# Mutational analysis of a minibinder against Photobacterium lysyl-tRNA synthetase

The target was lysyl-tRNA synthetase from Photobacterium, possibly a single domain of it.

Target sequence: MKLSQLKHWLKSSEGQIPKCVLTSYAGQSDYLMEIEYKHQLAPLKNEQDEMLYFQSIEQVKSLLRPLGITSVVLRIIDPYDEFSPDGQLSTCREDMIISL

Starting binder: DLATDIFMEVADIRQLFGAGSLSIDAALYNLSKLAKELRRNGHYALAQIVEDTVKKLRSMARKGISKRKILRAFRKGIVRFYKELKKEQ

Predicted starting complex, target first:
């Protein structure tokens, strides 16, 4: 989902706010943002169809708060868990709701 | 509120450490500063959680424990902070 599409959707959705997930992978330099759309998570992208990455949660707040989005799910994943392969990531995944 | 802002900063310190942009010593220093700020503002339980996390991570680093395992212990400290933060709210 492009950022412009998200902005347009928010203006037309009459106050409905999509679930926003900010994912932290250990060893990655930046957070990845995903937006819930049609019951699936889609990465947030720029107009060049490139994924948007955030260097801090404050950058996320600065983007989302003016759009009327006041919470985000922080998702922390341990990418090197040898006992929890990709199909078991839900057991090694921590989801925390942050008020922006 | 201050406690929520500090939670965000703790998460960011872990992200920077994991990426190699922040040394373990710098991460521990920054966490210790945040613990002091929490205590100055009356958030004693949250401050204790950060201090306990600092002690754990420092001990692991001194023992030569892998960065991967240090990052997992750090995540557990973040989860403990989050759970205590929700009790205060």
């Amino acid at each position: 989902m492009k950022l412009s599409q998200l902005k347009h959707w928010l203006k037309s959705s009459e106050g409905q706010i999509p679930k926003c997930v900010l994912t932290s992978y250990a060893g990655q330099s930046d957070y990845l943002m995903e937006i819930e759309y049609k019951h699936q998570l889609a990465p947030l992208k720029n107009e060049q169809d490139e994924m948007l990455y955030f260097q801090s949660i404050e950058q996320v707040k600065s983007l989302l708060r003016p759009l009327g989005i006041t919470s985000v799910v922080l998702r922390i994943i341990d990418p090197y868990d040898e006992f929890s392969p990709d199909g078991q990531l839900s057991t090694c995944r921590e989801d925390m709701i942050i008020s922006l | 509120d201050l406690a929520t802002d500090i939670f965000m900063e703790v998460a960011d310190i872990r992200q920077l450490f994991g990426a190699g942009s922040l040394s373990i010593d710098a991460a521990l220093y920054n966490l210790s500063k945040l613990a002091k700020e929490l205590r100055r503002n009356g958030h004693y339980a949250l401050a204790q959680i950060v201090e306990d996390t600092v002690k754990k991570l420092r001990s692991m680093a001194r023992k030569g424990i892998s960065k991967r395992k240090i990052l997992r212990a750090f995540r557990k400290g973040i989860v403990r902070f989050y759970k205590e933060l929700k009790k205060e709210q």

All structures and outcomes were computed predictions, and none was measured in the laboratory.

## 1. Mutant M8L+D12S+L71R

Swapping in M8L+D12S+L71R gave a weaker predicted binder than the starting design, which remained the parent. On binder helix 1, Asp12 had hydrogen-bonded to target Tyr31 and the Ile57 backbone, whereas the shorter Ser12 only grazed them, a plausible cause of the decline. Leu8 preserved the methionine's contacts with target Ile57 and Ile98, and Arg71 on helix 4 stayed peripheral.

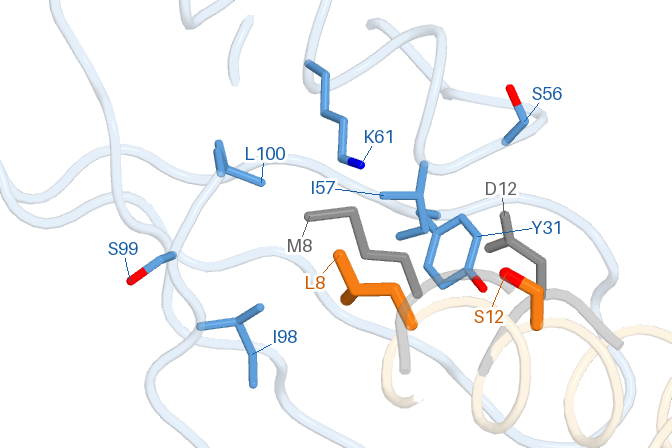
M8L and D12S near target Tyr31, Ile57 and Ile98, with old side chains gray, new ones orange and target residues blue. Each close-up shows one of several predicted models, with close polar atoms joined by dashes; only those that persist from model to model count as bonds in the text.

## 2. Mutant A11V+Q15A+K69R

The A11V+Q15A+K69R form was predicted to grip the target more tightly and became the parent. On helix 1, Ala11 had offered only a backbone hydrogen bond to target Tyr31, while Val11 nestled against Tyr31, Ile57, Leu74 and Ile76. Ala15 gave up the glutamine's hydrogen bonds to target Ser24, Gln28 and Asp30 and rested against Ser29. Position 69 lay outside the interface. Added hydrophobic burial may have helped, although no mutation was isolated.

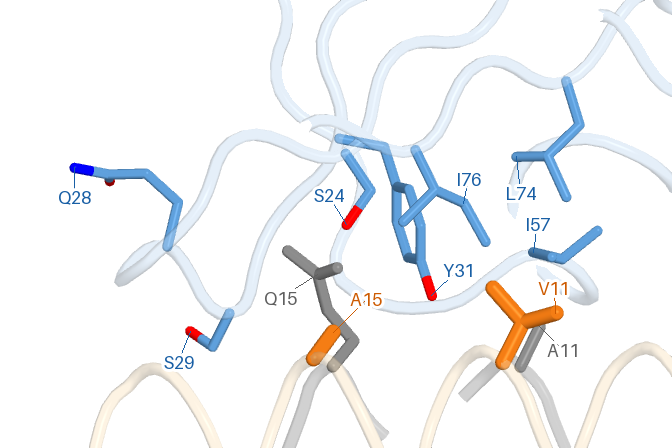
Q15A and A11V with target Ser24, Ser29, Tyr31, Ile57 and Leu74.

## 3. Mutant M8W+R68L+V79K

The predicted affinity of M8W+R68L+V79K came out about even with the parent, which was retained. Trp8 extended the methionine's reach to target Leu22, Val72 and Leu74 and hydrogen-bonded to the Ser99 backbone. On helix 4, Leu68 still met target Pro79, while Lys79 lost the valine's contact with Glu94. Binder Val11 left target Ile57 and Ile76, perhaps offsetting the larger ring's gains.

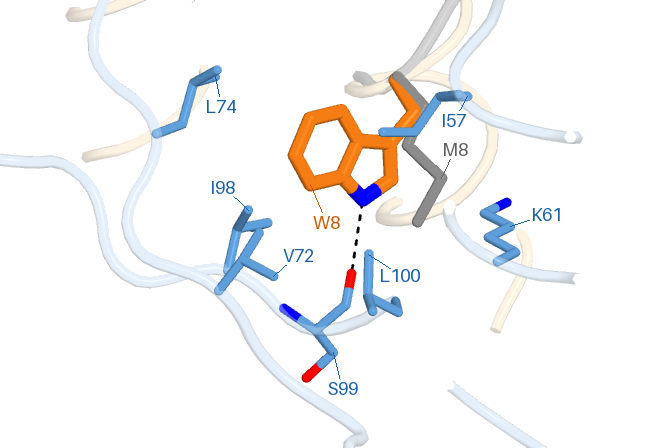
M8W with target Ile57, Val72, Leu74 and Ser99.

## 4. Mutant D12N+A19E+K86G

Introducing D12N+A19E+K86G gave a much weaker predicted binder. The neutral Asn12 still hydrogen-bonded to target Tyr31 but lost Ser56 and the Ile57 backbone. Gly86 removed the lysine's hydrogen bond from helix 4 to the target Ile97 backbone. A new bond between Glu19 and target Ser29 apparently could not compensate.

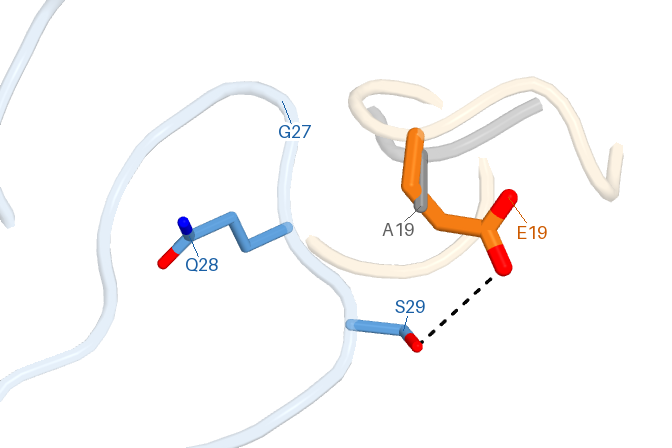
A19E with target Gly27, Gln28 and Ser29.

## 5. Mutant F7L+D12T+G18T+A19Q

The F7L+D12T+G18T+A19Q form, altered only in helix 1, had a far looser modelled grip. Leu7 no longer reached target Leu74 as the phenylalanine had, and Thr12 kept Tyr31 but lost Ser56 and Ile57. Thr18 gained contact with target Gly27 and Pro79, while Gln19 merely brushed the loop that the alanine had touched. The losses at binder positions 7 and 12 probably dominated.

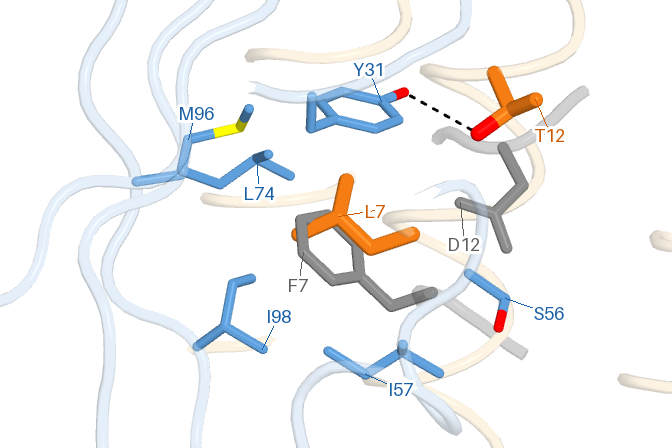
D12T and F7L with target Tyr31, Ser56, Ile57 and Leu74.

## 6. Mutant D12T+A19S+Y82L

For D12T+A19S+Y82L, predicted affinity fell far behind the parent. The complex could not be modelled reliably, so the new contacts were unknown. Besides replacing Asp12 and Ala19, the mutant removed Tyr82 of helix 4, which had lain against target Met96 and Ile97 and hydrogen-bonded to the Ile97 backbone. A leucine side chain cannot form such a bond.

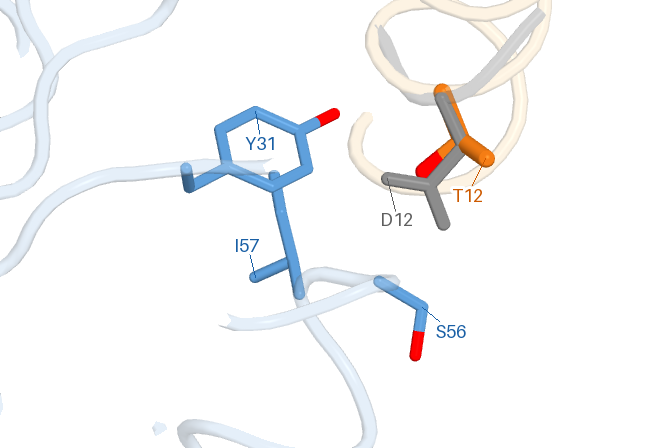
D12T laid onto the parent's pose, with target Tyr31, Ser56 and Ile57.

## 7. Mutant D5E+D12E+R72L+K86I

Swapping in D5E+D12E+R72L+K86I greatly weakened predicted binding. Glu5 kept the salt bridge to target Lys61 and Leu72 still touched Asp78, but Ile86 lost the bond to Ile97. Glu12 retained the aspartate's charge and a bond to target Tyr31 yet lost Ser56 and Ile57, suggesting that side-chain length mattered there as well.

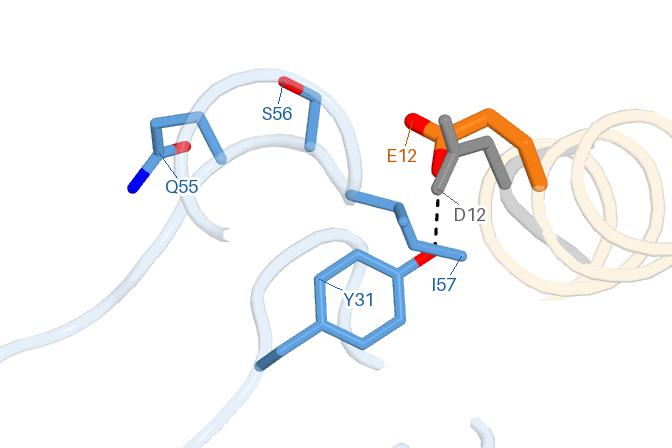
D12E with target Tyr31, Gln55, Ser56 and Ile57.

## 8. Mutant M8F+G18K+R72Q

The M8F+G18K+R72Q form was predicted to hold the target much less tightly. Phe8 met target Ile57, Ile98 and Leu100 just as the methionine had. Lys18 added hydrogen bonds to target Ser24 and the Tyr25 backbone, while Gln72 abandoned Asp78. Binder Val11 and Arg14 both left target Ile76, but these changes did not clearly explain so large a drop.

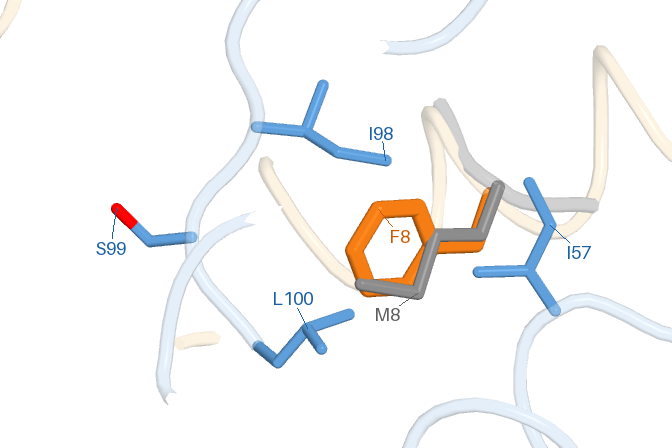
M8F with target Ile57, Ile98, Ser99 and Leu100.

## 9. Mutant M8F+R75E+I78T+Y82L

The computed affinity of M8F+R75E+I78T+Y82L came out far behind, and no dependable binding geometry emerged. In the parent's helix 4, Arg75 had formed a salt bridge with target Asp78, Ile78 had covered Ile76 and Met96, and Tyr82 had bonded to Ile97. Reversing a charge beside an aspartate while shrinking the hydrophobic face plausibly undid this side of the interface.

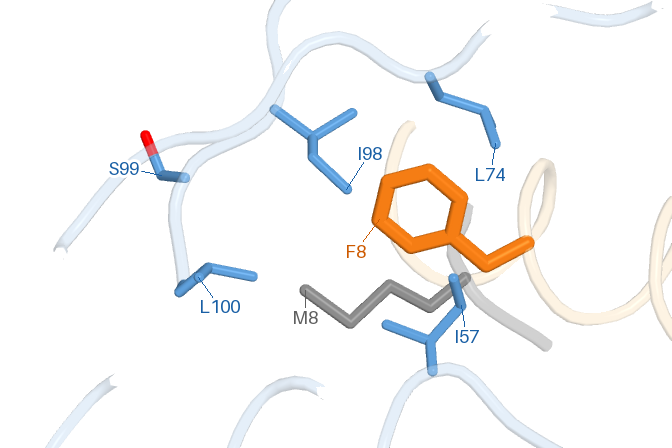
M8F with target Ile57, Leu74, Ile98 and Leu100.

## 10. Mutant V11A+A15N+A19K

With V11A+A15N+A19K swapped in, predicted binding was much like the parent's, and the mutations were not kept. Ala11 surrendered the valine's hydrophobic contacts, leaving a backbone bond to target Tyr31. However, Asn15 hydrogen-bonded to target Ser24 and the Ser29 backbone, and Lys19 formed a salt bridge with Asp30. These polar gains may have balanced the lost packing.

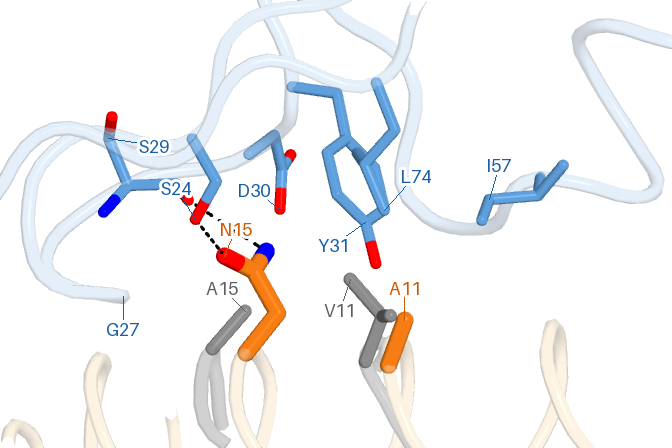
V11A and A15N with target Ser24, Ser29, Tyr31 and Ile57.

## 11. Mutant R14Y+A15I+S59N+K86Q

The R14Y+A15I+S59N+K86Q form gripped less tightly in the model. On helix 1, Tyr14 still touched target Ile76 but could not replace the arginine's salt bridge to Asp78. Gln86 lost the bond to target Ile97, and position 59 on helix 3 stayed clear of the target. Ile15 spread onto target Ser24 and Tyr31, apparently without making up for the polar losses.

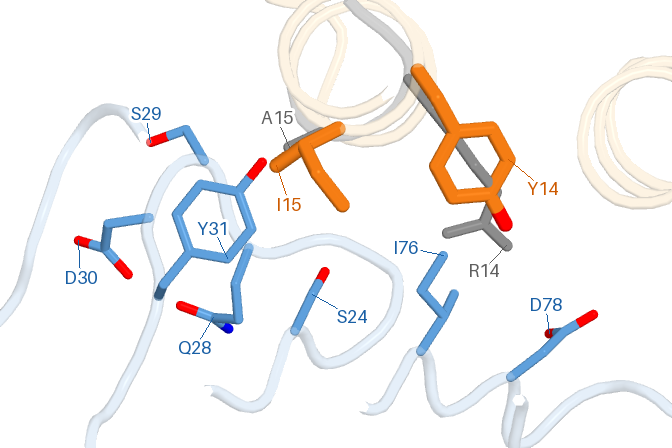
A15I and R14Y with target Ser24, Tyr31, Ile76 and Asp78.

## 12. Mutant F7Y+A15L+S21D+R68D

The predicted affinity of F7Y+A15L+S21D+R68D trailed the parent's by a wide margin, and its placement on the target was uncertain. Binder Phe7 had sat among target Leu74, Met96 and Ile98, where a hydroxyl might be costly to bury. Ala15 had touched target Ser29 and Arg68 had touched Pro79, while loop residue Ser21 had been free. Added negative charge near an acidic surface was another possible cause.

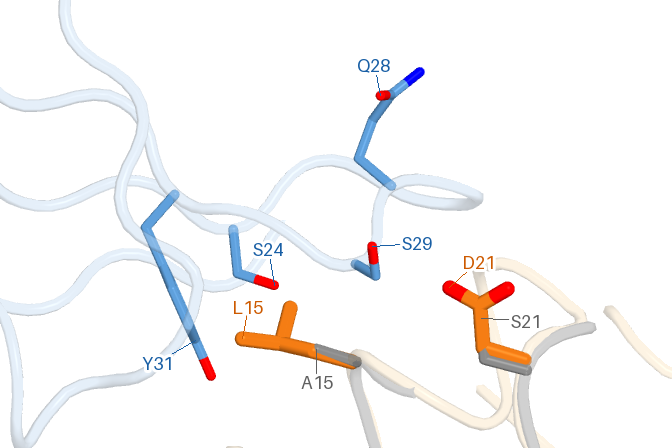
A15L and S21D laid onto the parent's pose, with target Ser24, Gln28, Ser29 and Tyr31.

## 13. Mutant R68V+R72M+R75W

Introducing R68V+R72M+R75W into helix 4 produced a far weaker predicted binder with a shifted pose. The arginines had engaged target Asp78 and Pro79. Val68 and Met72 instead lay near target Gly27 and Ala26, respectively, and Trp75 reached Ser24, Tyr31 and Leu74. Binder Phe7 and Val11 both left target Leu74, suggesting that the new contacts came at the expense of the original fit.

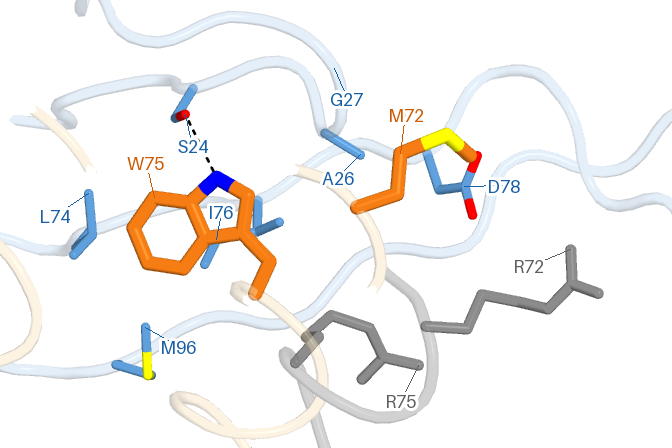
R75W and R72M with target Ser24, Ala26, Leu74 and Asp78.

## 14. Mutant M8L+R14F+R75L+K86E

The M8L+R14F+R75L+K86E form was expected to grip much less tightly. Phe14 and Leu75 still touched target Ile76, but the arginines' salt bridges to Asp78 disappeared. Leu8 lost target Leu100, and Glu86 lost Ile97. Hydrophobic side chains seemed poor substitutes for positive charge beside the target's carboxylate.

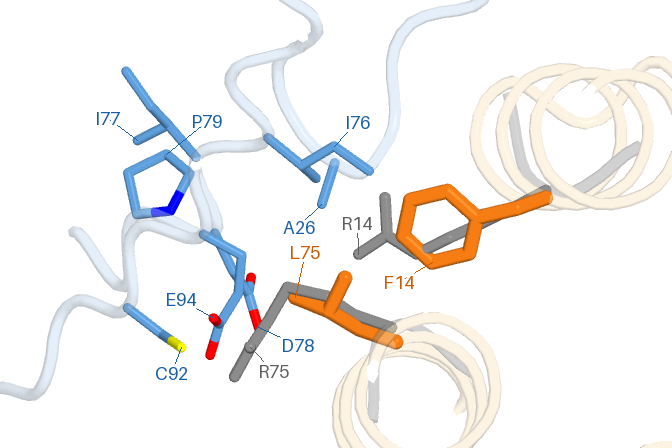
R75L and R14F with target Ile76, Asp78 and Glu94.

## 15. Mutant M8F+R14N+F74H

Set against the parent, M8F+R14N+F74H came out far behind in computed affinity. The short, neutral Asn14 lost the salt bridge to target Asp78 and scarcely reached Ile76, a likely contributor. Phe8 kept target Ile57 and Ile98 but not Leu100. Binder position 74 on helix 4 faced no target residue, so any effect of the histidine was presumably indirect.

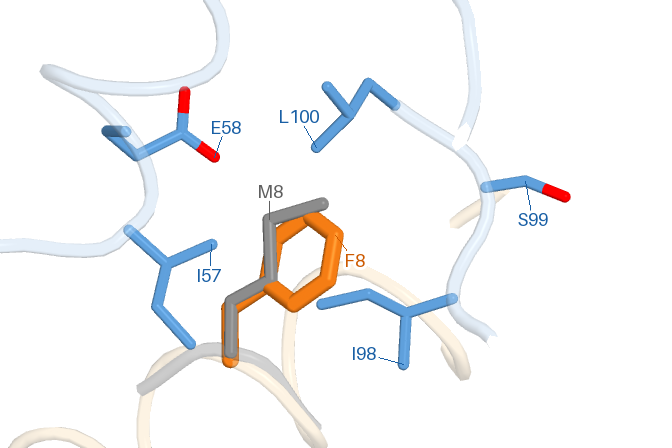
M8F with target Ile57, Glu58, Ile98 and Leu100.

## 16. Mutant M8Y+A19G+N30K

Swapping in M8Y+A19G+N30K left predicted binding about unchanged, and the parent stood. Tyr8 traded contact with target Leu100 for a hydrogen bond to the Ser99 backbone. Gly19 loosened contact with target Gln28 and Ser29, and position 30 on helix 2 remained outside the interface. The gains and losses apparently cancelled.

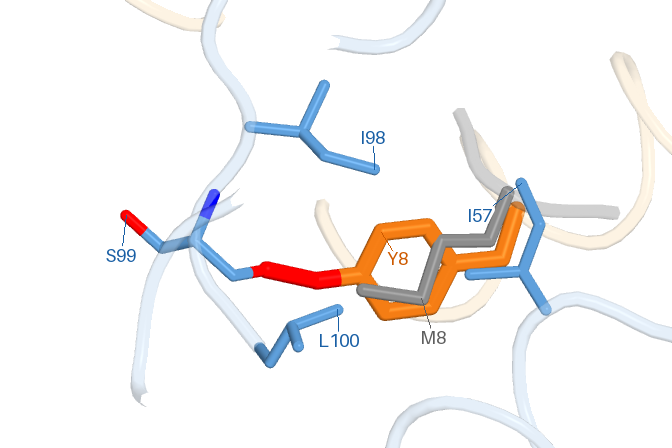
M8Y with target Ile57, Ile98, Ser99 and Leu100.

## 17. Mutant T4N+M8F+A19G+S21K

The T4N+M8F+A19G+S21K form had a tighter predicted grip and replaced the parent. On helix 1, Asn4 hydrogen-bonded to the target Ser99 backbone, which the threonine had only skimmed. Phe8 kept target Ile57 and Leu100 but lost Ile98, while Gly19 and Lys21 lay loosely near Ser29. The new bond may have contributed, but it was not tested alone. Phe8 had also appeared in much poorer mutants and could not be credited by itself.

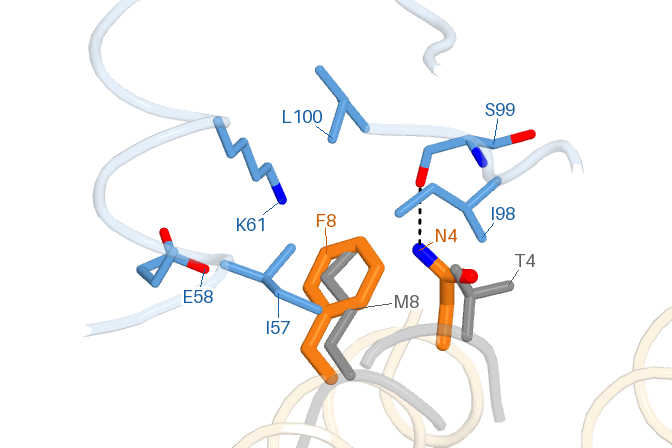
M8F and T4N with target Ile57, Ile98, Ser99 and Leu100.

## Final design and the target's preferences

Mutant 17 was the best design overall, with a confidently modelled interface and far stronger predicted binding than the start. It carried T4N+M8F+A11V+Q15A+A19G+S21K+K69R.

Final sequence: DLANDIFFEVVDIRALFGGGKLSIDAALYNLSKLAKELRRNGHYALAQIVEDTVKKLRSMARKGISKRRILRAFRKGIVRFYKELKKEQ

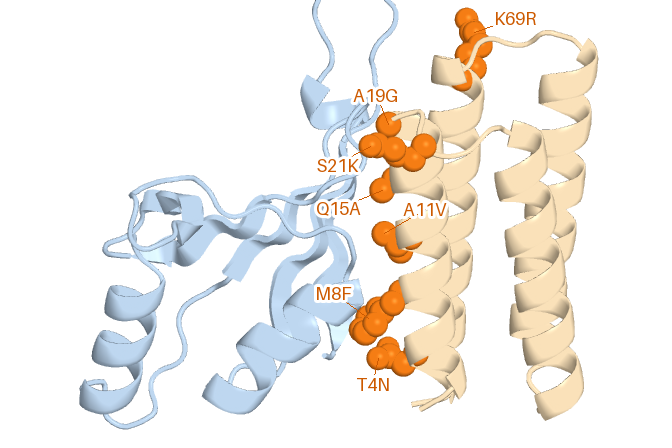
The final complex, with the target pale blue, the binder pale orange and side chains differing from the start as orange spheres.

The predictions favored an interface carried by binder helices 1 and 4, although every mutation was tested in combination. Hydrophobic Phe7, Val11 and Ile78 covered the target surface formed by Tyr31, Ile57, Leu74, Ile76, Met96 and Ile98. Binder position 8 accommodated methionine or an aromatic ring beside target Ile57.

Polar anchors surrounded this core. The models favored aspartate at binder position 12 for target Tyr31 and the Ile57 backbone, arginines at 14 and 75 for Asp78, and tyrosine at 82 for Met96 and the Ile97 backbone. Arg75 also paired with target Glu94 in the final model, and Asn4 bonded to the Ser99 backbone. Binder positions 15 and 19 worked with small residues, or with Asn15 and Lys19 alongside Ala11.

The predictions argued against replacing binder Phe7, Asp12, Arg14, Arg75 or Tyr82, even conservatively, since every mutant that did so fared worse. The same held for Gly18, Arg72 and Lys86, though the final contacts did not explain why. Acidic residues facing target Asp78 appeared unsuitable, as did extra bulk that displaced the existing anchors.